The target is an RNA-binding protein from a Deltaproteobacteria bacterium, or possibly one domain of it: MCQSTVYLRKEDGTQEEVLAEVASIIPEGGKLRLISLFGEEKVIDAQIEEIDLLEHKIMVRPLR

The starting antibody Fv, with each chain numbered sequentially (H: marks heavy-chain residues, L: marks light-chain residues, and target residues have no prefix): VH: QVQLVESGGGVVRPGRSLRLSCAASGFTFSKFSMNWVRQAPGKGLEWVAYIYKDGSDKYYRDSVKGRFTISRDDSKNTLYLQMNSLRTEDTAVYYCARARLVDVGLFFIFFIMDVWGLGTTVTVSS VL: DIVMTQSPLSLSVTPGEPASISCRSSQSLVFTPAFNLLDWYLQKPGHSPQLLIYLASRRFSGVPDRFSGSGSGTEYTLKISRVEAEDVGVYYCMQNYLGPLTFGQGTKLEIK

Structure prediction before any mutation:
Amino acid sequence: MCQSTVYLRKEDGTQEEVLAEVASIIPEGGKLRLISLFGEEKVIDAQIEEIDLLEHKIMVRPLR
Amino acid sequence: QVQLVESGGGVVRPGRSLRLSCAASGFTFSKFSMNWVRQAPGKGLEWVAYIYKDGSDKYYRDSVKGRFTISRDDSKNTLYLQMNSLRTEDTAVYYCARARLVDVGLFFIFFIMDVWGLGTTVTVSS
Amino acid sequence: DIVMTQSPLSLSVTPGEPASISCRSSQSLVFTPAFNLLDWYLQKPGHSPQLLIYLASRRFSGVPDRFSGSGSGTEYTLKISRVEAEDVGVYYCMQNYLGPLTFGQGTKLEIK
């Protein structure tokens, strides 16, 4: 089973990898808690922009 | 049986402090995030504070920020709310509520407040 | 803060008749197109709140199927197809989209 990588789309249009192999995304009061298959957690101030299951890619953009 | 029981309420004058406790039983307390929610007499529900299961993140409503501190002691299965500089507008029944995670598929997990305590009454009056 | 507005604030219903409660949010609660972060609670007289509906339309465990939720974006509805005496209490919507978490004012349901 392939898991998705979460990328942050910056204002200049570039992409930054936030967390690979993400198994869980938990909304938490306007933030996103990302949890990888290996138990790594990151909390980011972002919202989901796009989910591409074929490319195993989740794009998020900053909350403004 | 899953249960939450609050204690530590009472009648105090403005400017004083109280510490509320919420005793958890019937589940593995350390696996759950927790909330405090209050209800003024004859009024609706008002969210107060949240603590993540490992204690790393805490959030507060603005009107209590700097005065209230949420904490947990997993060895005692107990959630706390330290309330300092109490005001008359803090008069309410205080509930603790367990945050359960619900897996709906495709990465997404949402929390819900599935178990609520019995409530403890705090009255702040001169 | 997201303001949650319920209507009506009070409702009297003949047993066996339907009831409908509306909840409007000051901004969208859409997390993804499939998920709206809006929950419904019931507080029976003398009791603590209990969860009825989460994610706008999903019934919590043990909630009778006469309760249903619908809506998206900024407008949500709780319906009871046939009101029973045990349904008396105050109904609250709550948004779980953005901190601080906020509740509507409540809708008091009474039996005629």

All structures and effects on binding below are model predictions, and none has been measured in an experiment.

In trial 1, H:F107L + H:F110Y is expected to hurt binding greatly. Both positions lie in CDR-H3. In the starting design, H:F107 forms a main-chain hydrogen bond with target I25 and sets its ring against I25, L53 and I58, while H:F110 rests on P27. The variant cannot be placed reliably on the target, so its contacts are unknown. Leucine would offer less surface to the hydrophobic patch, and tyrosine would add a polar hydroxyl near the proline, but this trial cannot separate the two effects. The starting design remains the running best.

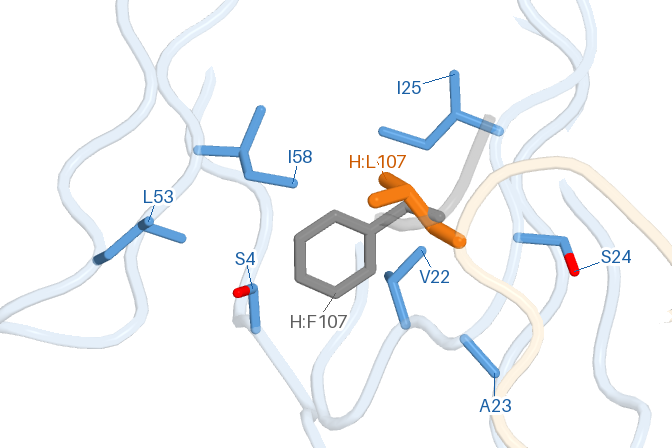
The change H:F107L, with the old side chain in gray, the new one in orange, and target residues including I25, L53 and I58 in blue. Only one of the repeated predictions is pictured each time, with dashes for its possible hydrogen bonds; a bond that most other predictions lack is treated as absent in the text.

Trial 2 makes the change L:L37Y, which is expected to hurt severely. The original leucine, in CDR-L1, lies against target P27, the proline also touched by H:F110 and L:F31. With tyrosine there, no dependable bound arrangement emerges. A plausible reading is that the space around P27 accommodates a branched aliphatic side chain more readily than a larger, rigid ring. The leucine stays.

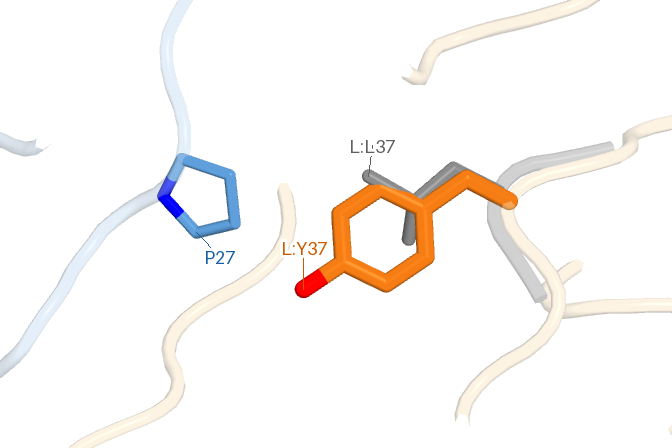
L:L37Y beside target P27, with the variant overlaid on the earlier design's pose.

The change in trial 3, L:Y97R, is expected to hurt by a wide margin. L:Y97 sits in CDR-L3, where its backbone is hydrogen-bonded to the backbone of target G30. Arginine could in principle keep that bond, and the variant's position on the target is uncertain, so the contacts do not explain the loss. The aromatic side chain may help hold the loop in the shape that the bond requires. The change is dropped.

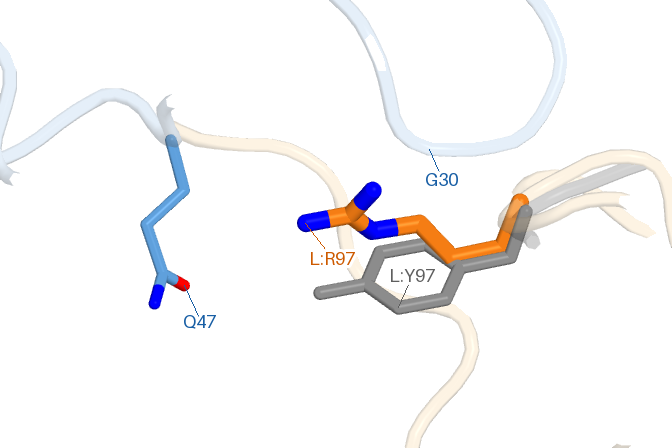
L:Y97R superimposed on the earlier design's pose, with target G30 and Q47.

Trial 4 combines L:L37F + L:Y97K, and the pair is expected to hurt binding badly. The original residues meet target P27 and the G30 backbone, respectively, but the variant yields no trustworthy complex to compare with them. Neither change can be blamed alone. The result is nevertheless consistent with trials 2 and 3, since it again involves a ring in place of L:L37 and a flexible cation in place of L:Y97. Neither is kept.

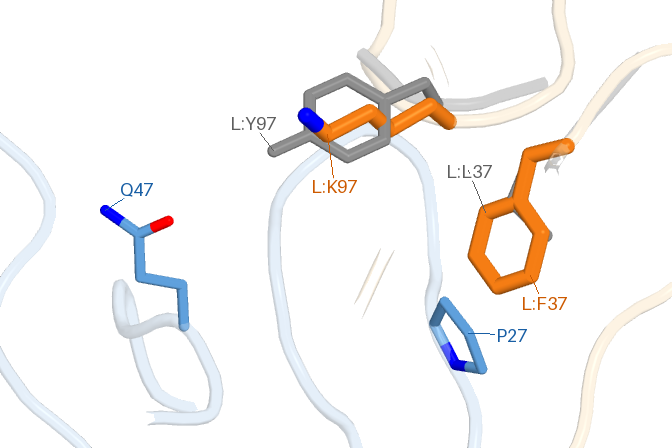
L:L37F + L:Y97K laid onto the earlier design's pose, with target P27 and Q47.

Made alone in trial 5, H:F110Y is expected to hurt greatly. Phenylalanine contacts target P27, a favorable type of pairing in which an aromatic ring meets the proline's ring hydrogens. The tyrosine variant has no well-defined binding mode. Because only a hydroxyl is added, the site may lack either the room or a hydrogen-bond partner for it. This change is enough to produce a loss like that of trial 1, which leaves the effect of H:F107L unresolved. The running best is still the starting design.

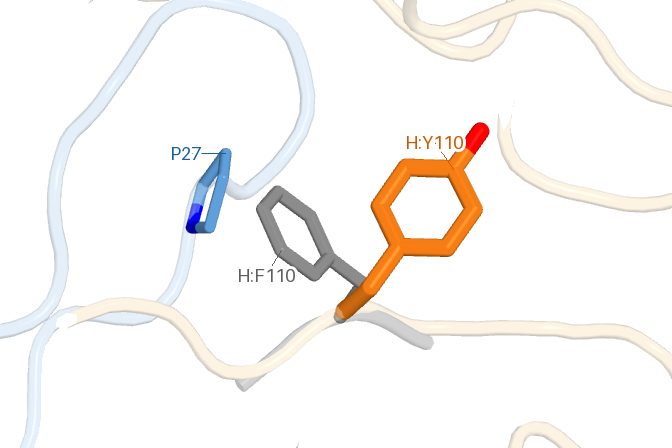
H:F110Y and target P27, with the variant placed on the earlier design's pose.

In trial 6, L:V30A is expected to make little difference. Neither valine nor alanine at this CDR-L1 position makes a lasting contact with the target, although the adjacent L:F31 lies against P27, L32 and I48. The loop apparently tolerates a smaller side chain here without gaining from it, and valine is retained.

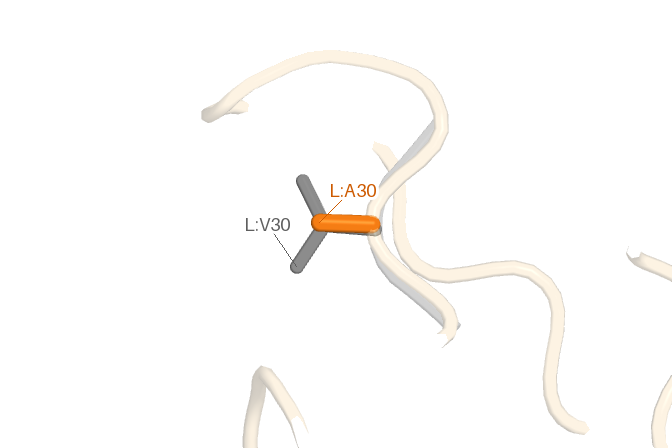
L:V30A, with no target residue near enough to be drawn.

Trial 7 introduces H:D103R + L:L101Y, which together are expected to help binding. Neither original residue engages the target consistently. In CDR-H3, H:R103 now hydrogen-bonds to target S24 and to the backbone of A23, as suits a long side chain ending in hydrogen-bond donors. In CDR-L3, L:Y101 lies against G29 and hydrogen-bonds to its backbone.

Elsewhere, H:F107 gains contact with C2 and H:I109 with S24, while H:Y50 stops packing against E28 and H:D54 comes near the similarly charged E41. The benefit probably comes from recruiting idle positions to the interface, though the share due to each is unknown. Both changes are carried into the new running best.

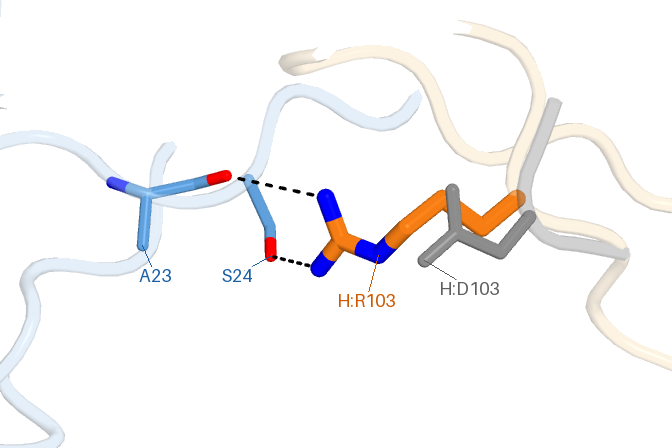
H:D103R with target A23 and S24.

With H:R103T, trial 8 is expected to hurt sharply relative to the new running best. Threonine loses the hydrogen bonds to target A23 and S24 and finds no stable contact in their place, and H:F107 also parts from C2 and S4. Threonine can form hydrogen bonds, but like the original aspartate it is probably too short to reach this strand. Because L:Y101 is present on both sides of the comparison, the result indicates that the arginine matters in its own right. H:R103 is kept.

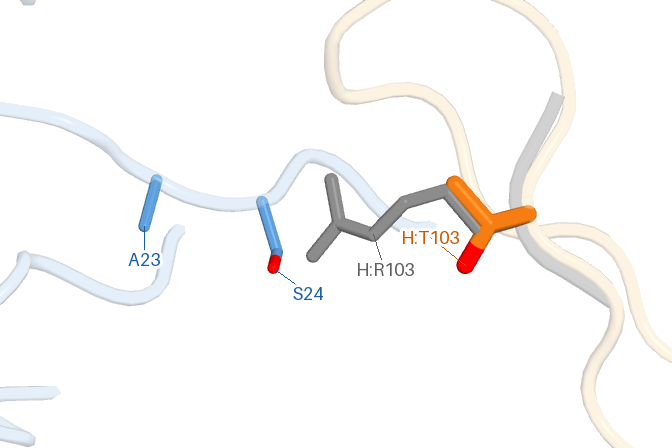
H:R103T with target A23 and S24.

Trial 9, H:Y52R, is expected neither to help nor to hurt appreciably. In the running best, this CDR-H2 tyrosine leans on target R33. Arginine preserves that contact and forms a salt bridge with E41, but it also brings its positive charge close to that of R33. The unfavorable approach of H:D54 to E41 disappears, as do the contacts of H:Y59 with K31 and H:F107 with C2. On a surface where opposite charges are neighbors, attraction and repulsion may roughly cancel. The tyrosine remains.

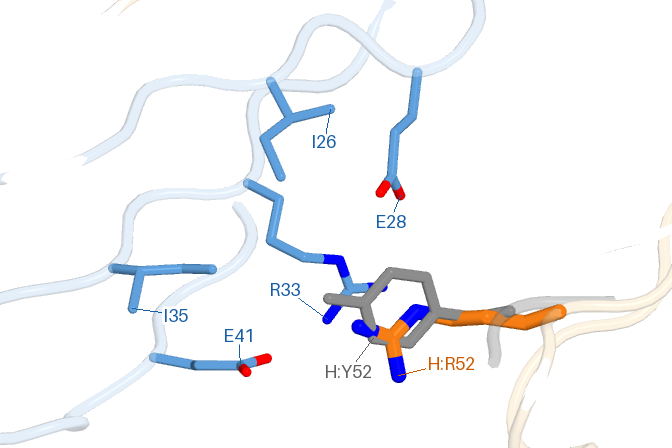
H:Y52R among target I26, E28, R33, I35 and E41.

For H:L106V in trial 10, the expected effect on binding is negligible. Leucine at this CDR-H3 position touches target L53, whereas the shorter valine touches C2, which H:F107 then no longer contacts. One nonpolar contact seems to substitute for another, suggesting that the fit here has some latitude. The running best is unchanged.

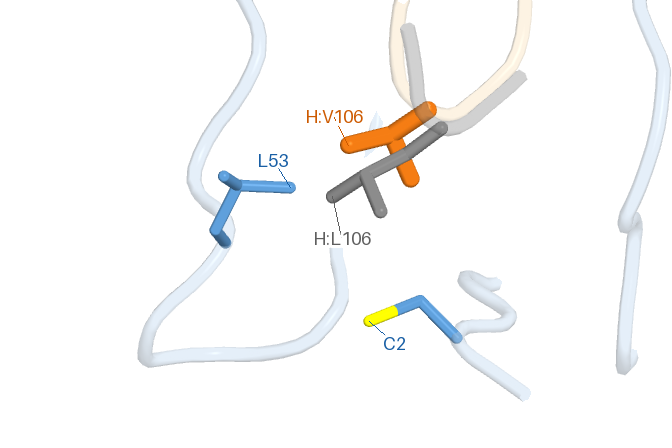
H:L106V with target C2 and L53.

In trial 11, H:D57E is expected to leave binding about where it was. The CDR-H2 aspartate forms a salt bridge with target R33 but sits close to the negative charge of E28. Glutamate, longer by a methylene, gives up both interactions and rests against V43. Around it, H:S56 gains a hydrogen bond to R33, H:Y50 and H:Y59 settle against E28, and H:Y59 leaves K31. Relief of the repulsion and these adjustments may compensate for the missing salt bridge. The change is not adopted.

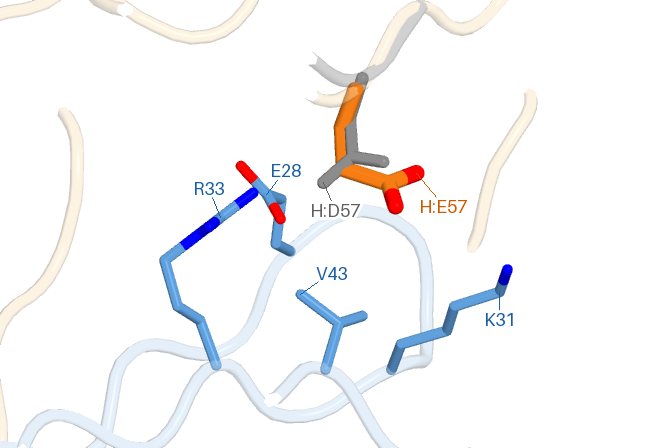
H:D57E with target E28, K31, R33 and V43.

The change H:F110S in trial 12 is expected to hurt a great deal. Serine fails to maintain the phenylalanine's contact with target P27, and the loss spreads: L:L37 also leaves P27, L:Y97 loses its main-chain hydrogen bond to G30, and H:F107 leaves C2. New CDR-H2 contacts, from H:Y50 and H:Y52 to E28 and from H:S56 to R33, evidently do not make up for this. Taken with trial 5, the result suggests a closely fitted nonpolar site, where phenylalanine may also support the neighboring light-chain contacts. H:F110 stays.

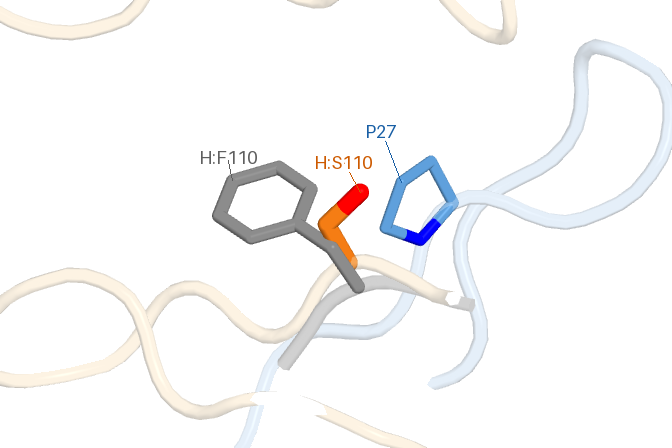
H:F110S beside target P27.

Trial 13 brings in L:G99F, which is expected to help. The CDR-L3 glycine meets the target through a main-chain hydrogen bond with G29. Phenylalanine preserves this bond and adds packing against E28 and G29, and H:Y50 regains its packing against E28. Because G29 has no side chain, it leaves the target's backbone open to a flat ring, which may explain the gain. The improvement comes even though L:Y101 loses its hydrogen bond and close contact with G29. This variant becomes the running best.

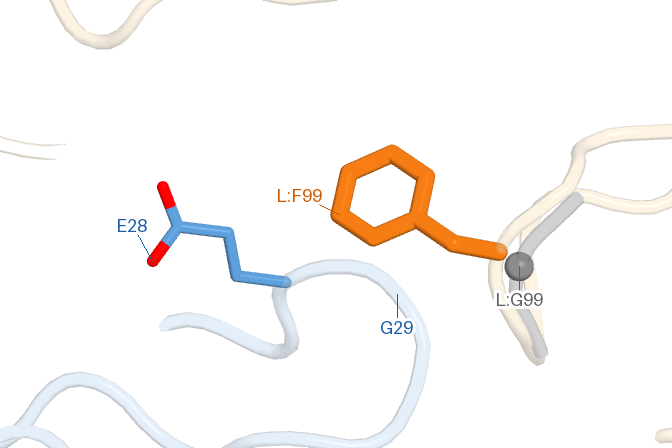
L:G99F with target E28 and G29.

In trial 14, H:I109E is expected to help binding. The CDR-H3 isoleucine lies against target S24 and I26 while its backbone pairs with that of I25. Glutamate keeps the backbone pairing and the S24 contact, gives up I26, and adds a hydrogen bond to S24. Nearby, H:F107 loses a contact with Q3. A serine hydroxyl is a good partner for a carboxylate, so the polar match plausibly outweighs the lost nonpolar contact, especially as H:L101 and H:F111 cover I26 in this variant. The change is carried forward.

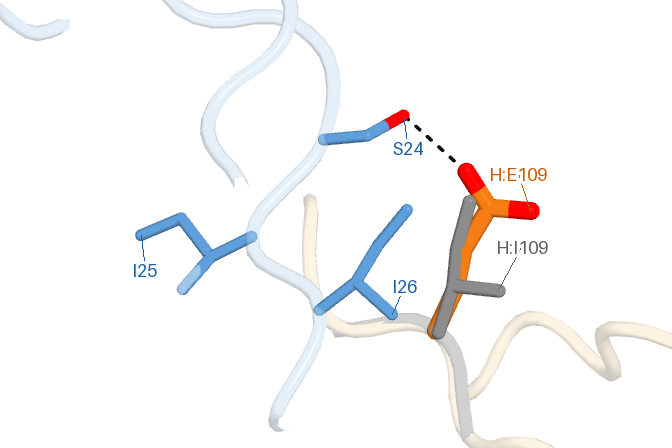
H:I109E with target S24, I25 and I26.

Trial 15 makes the change L:Y101H, which is expected to be roughly neutral. With L:F99 in place, the tyrosine only grazes target G29, and histidine makes no persistent target contact. H:Y59 also loses its contact with K31. The light-chain position appears to contribute little in this setting, although that does not establish what it contributed before L:G99F. The tyrosine is retained.

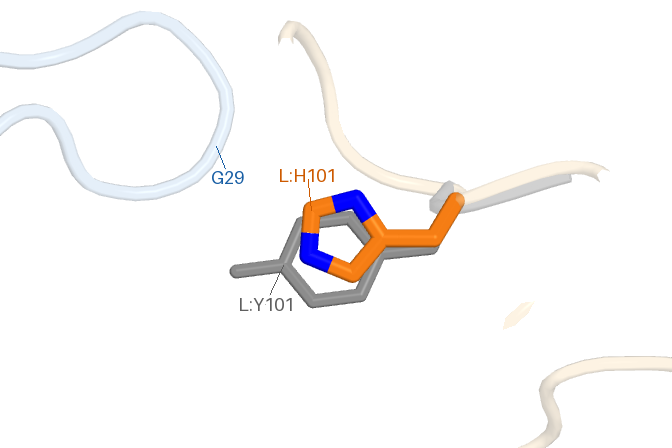
L:Y101H with target G29.

The best design overall is that of trial 14. It carries H:D103R + H:I109E + L:G99F + L:L101Y and is predicted to bind far better than the starting design.

Its sequence is: VH: QVQLVESGGGVVRPGRSLRLSCAASGFTFSKFSMNWVRQAPGKGLEWVAYIYKDGSDKYYRDSVKGRFTISRDDSKNTLYLQMNSLRTEDTAVYYCARARLVRVGLFFEFFIMDVWGLGTTVTVSS VL: DIVMTQSPLSLSVTPGEPASISCRSSQSLVFTPAFNLLDWYLQKPGHSPQLLIYLASRRFSGVPDRFSGSGSGTEYTLKISRVEAEDVGVYYCMQNYLFPYTFGQGTKLEIK

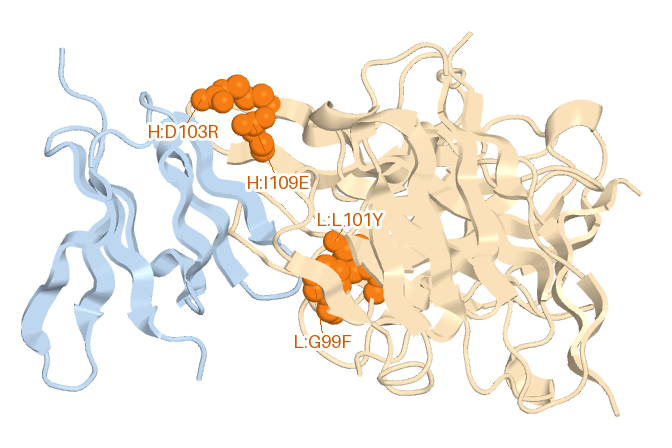
The whole final complex, with the target in pale blue, the binder in pale orange, and the side chains that differ from the start as orange spheres.

The predictions favor a binder that follows the target's A23 to E28 strand and the G29 and G30 loop after it, while covering the adjacent hydrophobic surface. Main-chain hydrogen bonds set the register, joining H:F107 and H:E109 to I25, L:F99 to G29, and L:Y97 to G30. Large nonpolar side chains at H:F107 and H:F108 together cover I25, I48, I51, L53 and I58, and H:F110, L:F31 and L:L37 surround P27. Near A23 and S24, polar partners are favored: a long hydrogen-bond donor at H:103 and an acceptor such as glutamate at H:109. Over E28 and G29, the preference is for an aromatic ring at L:99.

The predictions argue against replacing H:F110 with tyrosine or serine, putting a bulky aromatic ring at L:37 or a positive charge at L:97, and shortening H:R103. They show no clear preference among the residues compared at L:30 and H:106, or at L:101 once L:F99 is present. They likewise offer little reward for the changes tried at H:52 and H:57, where a charged side chain that attracts one of target E28, R33 and E41 risks repelling another.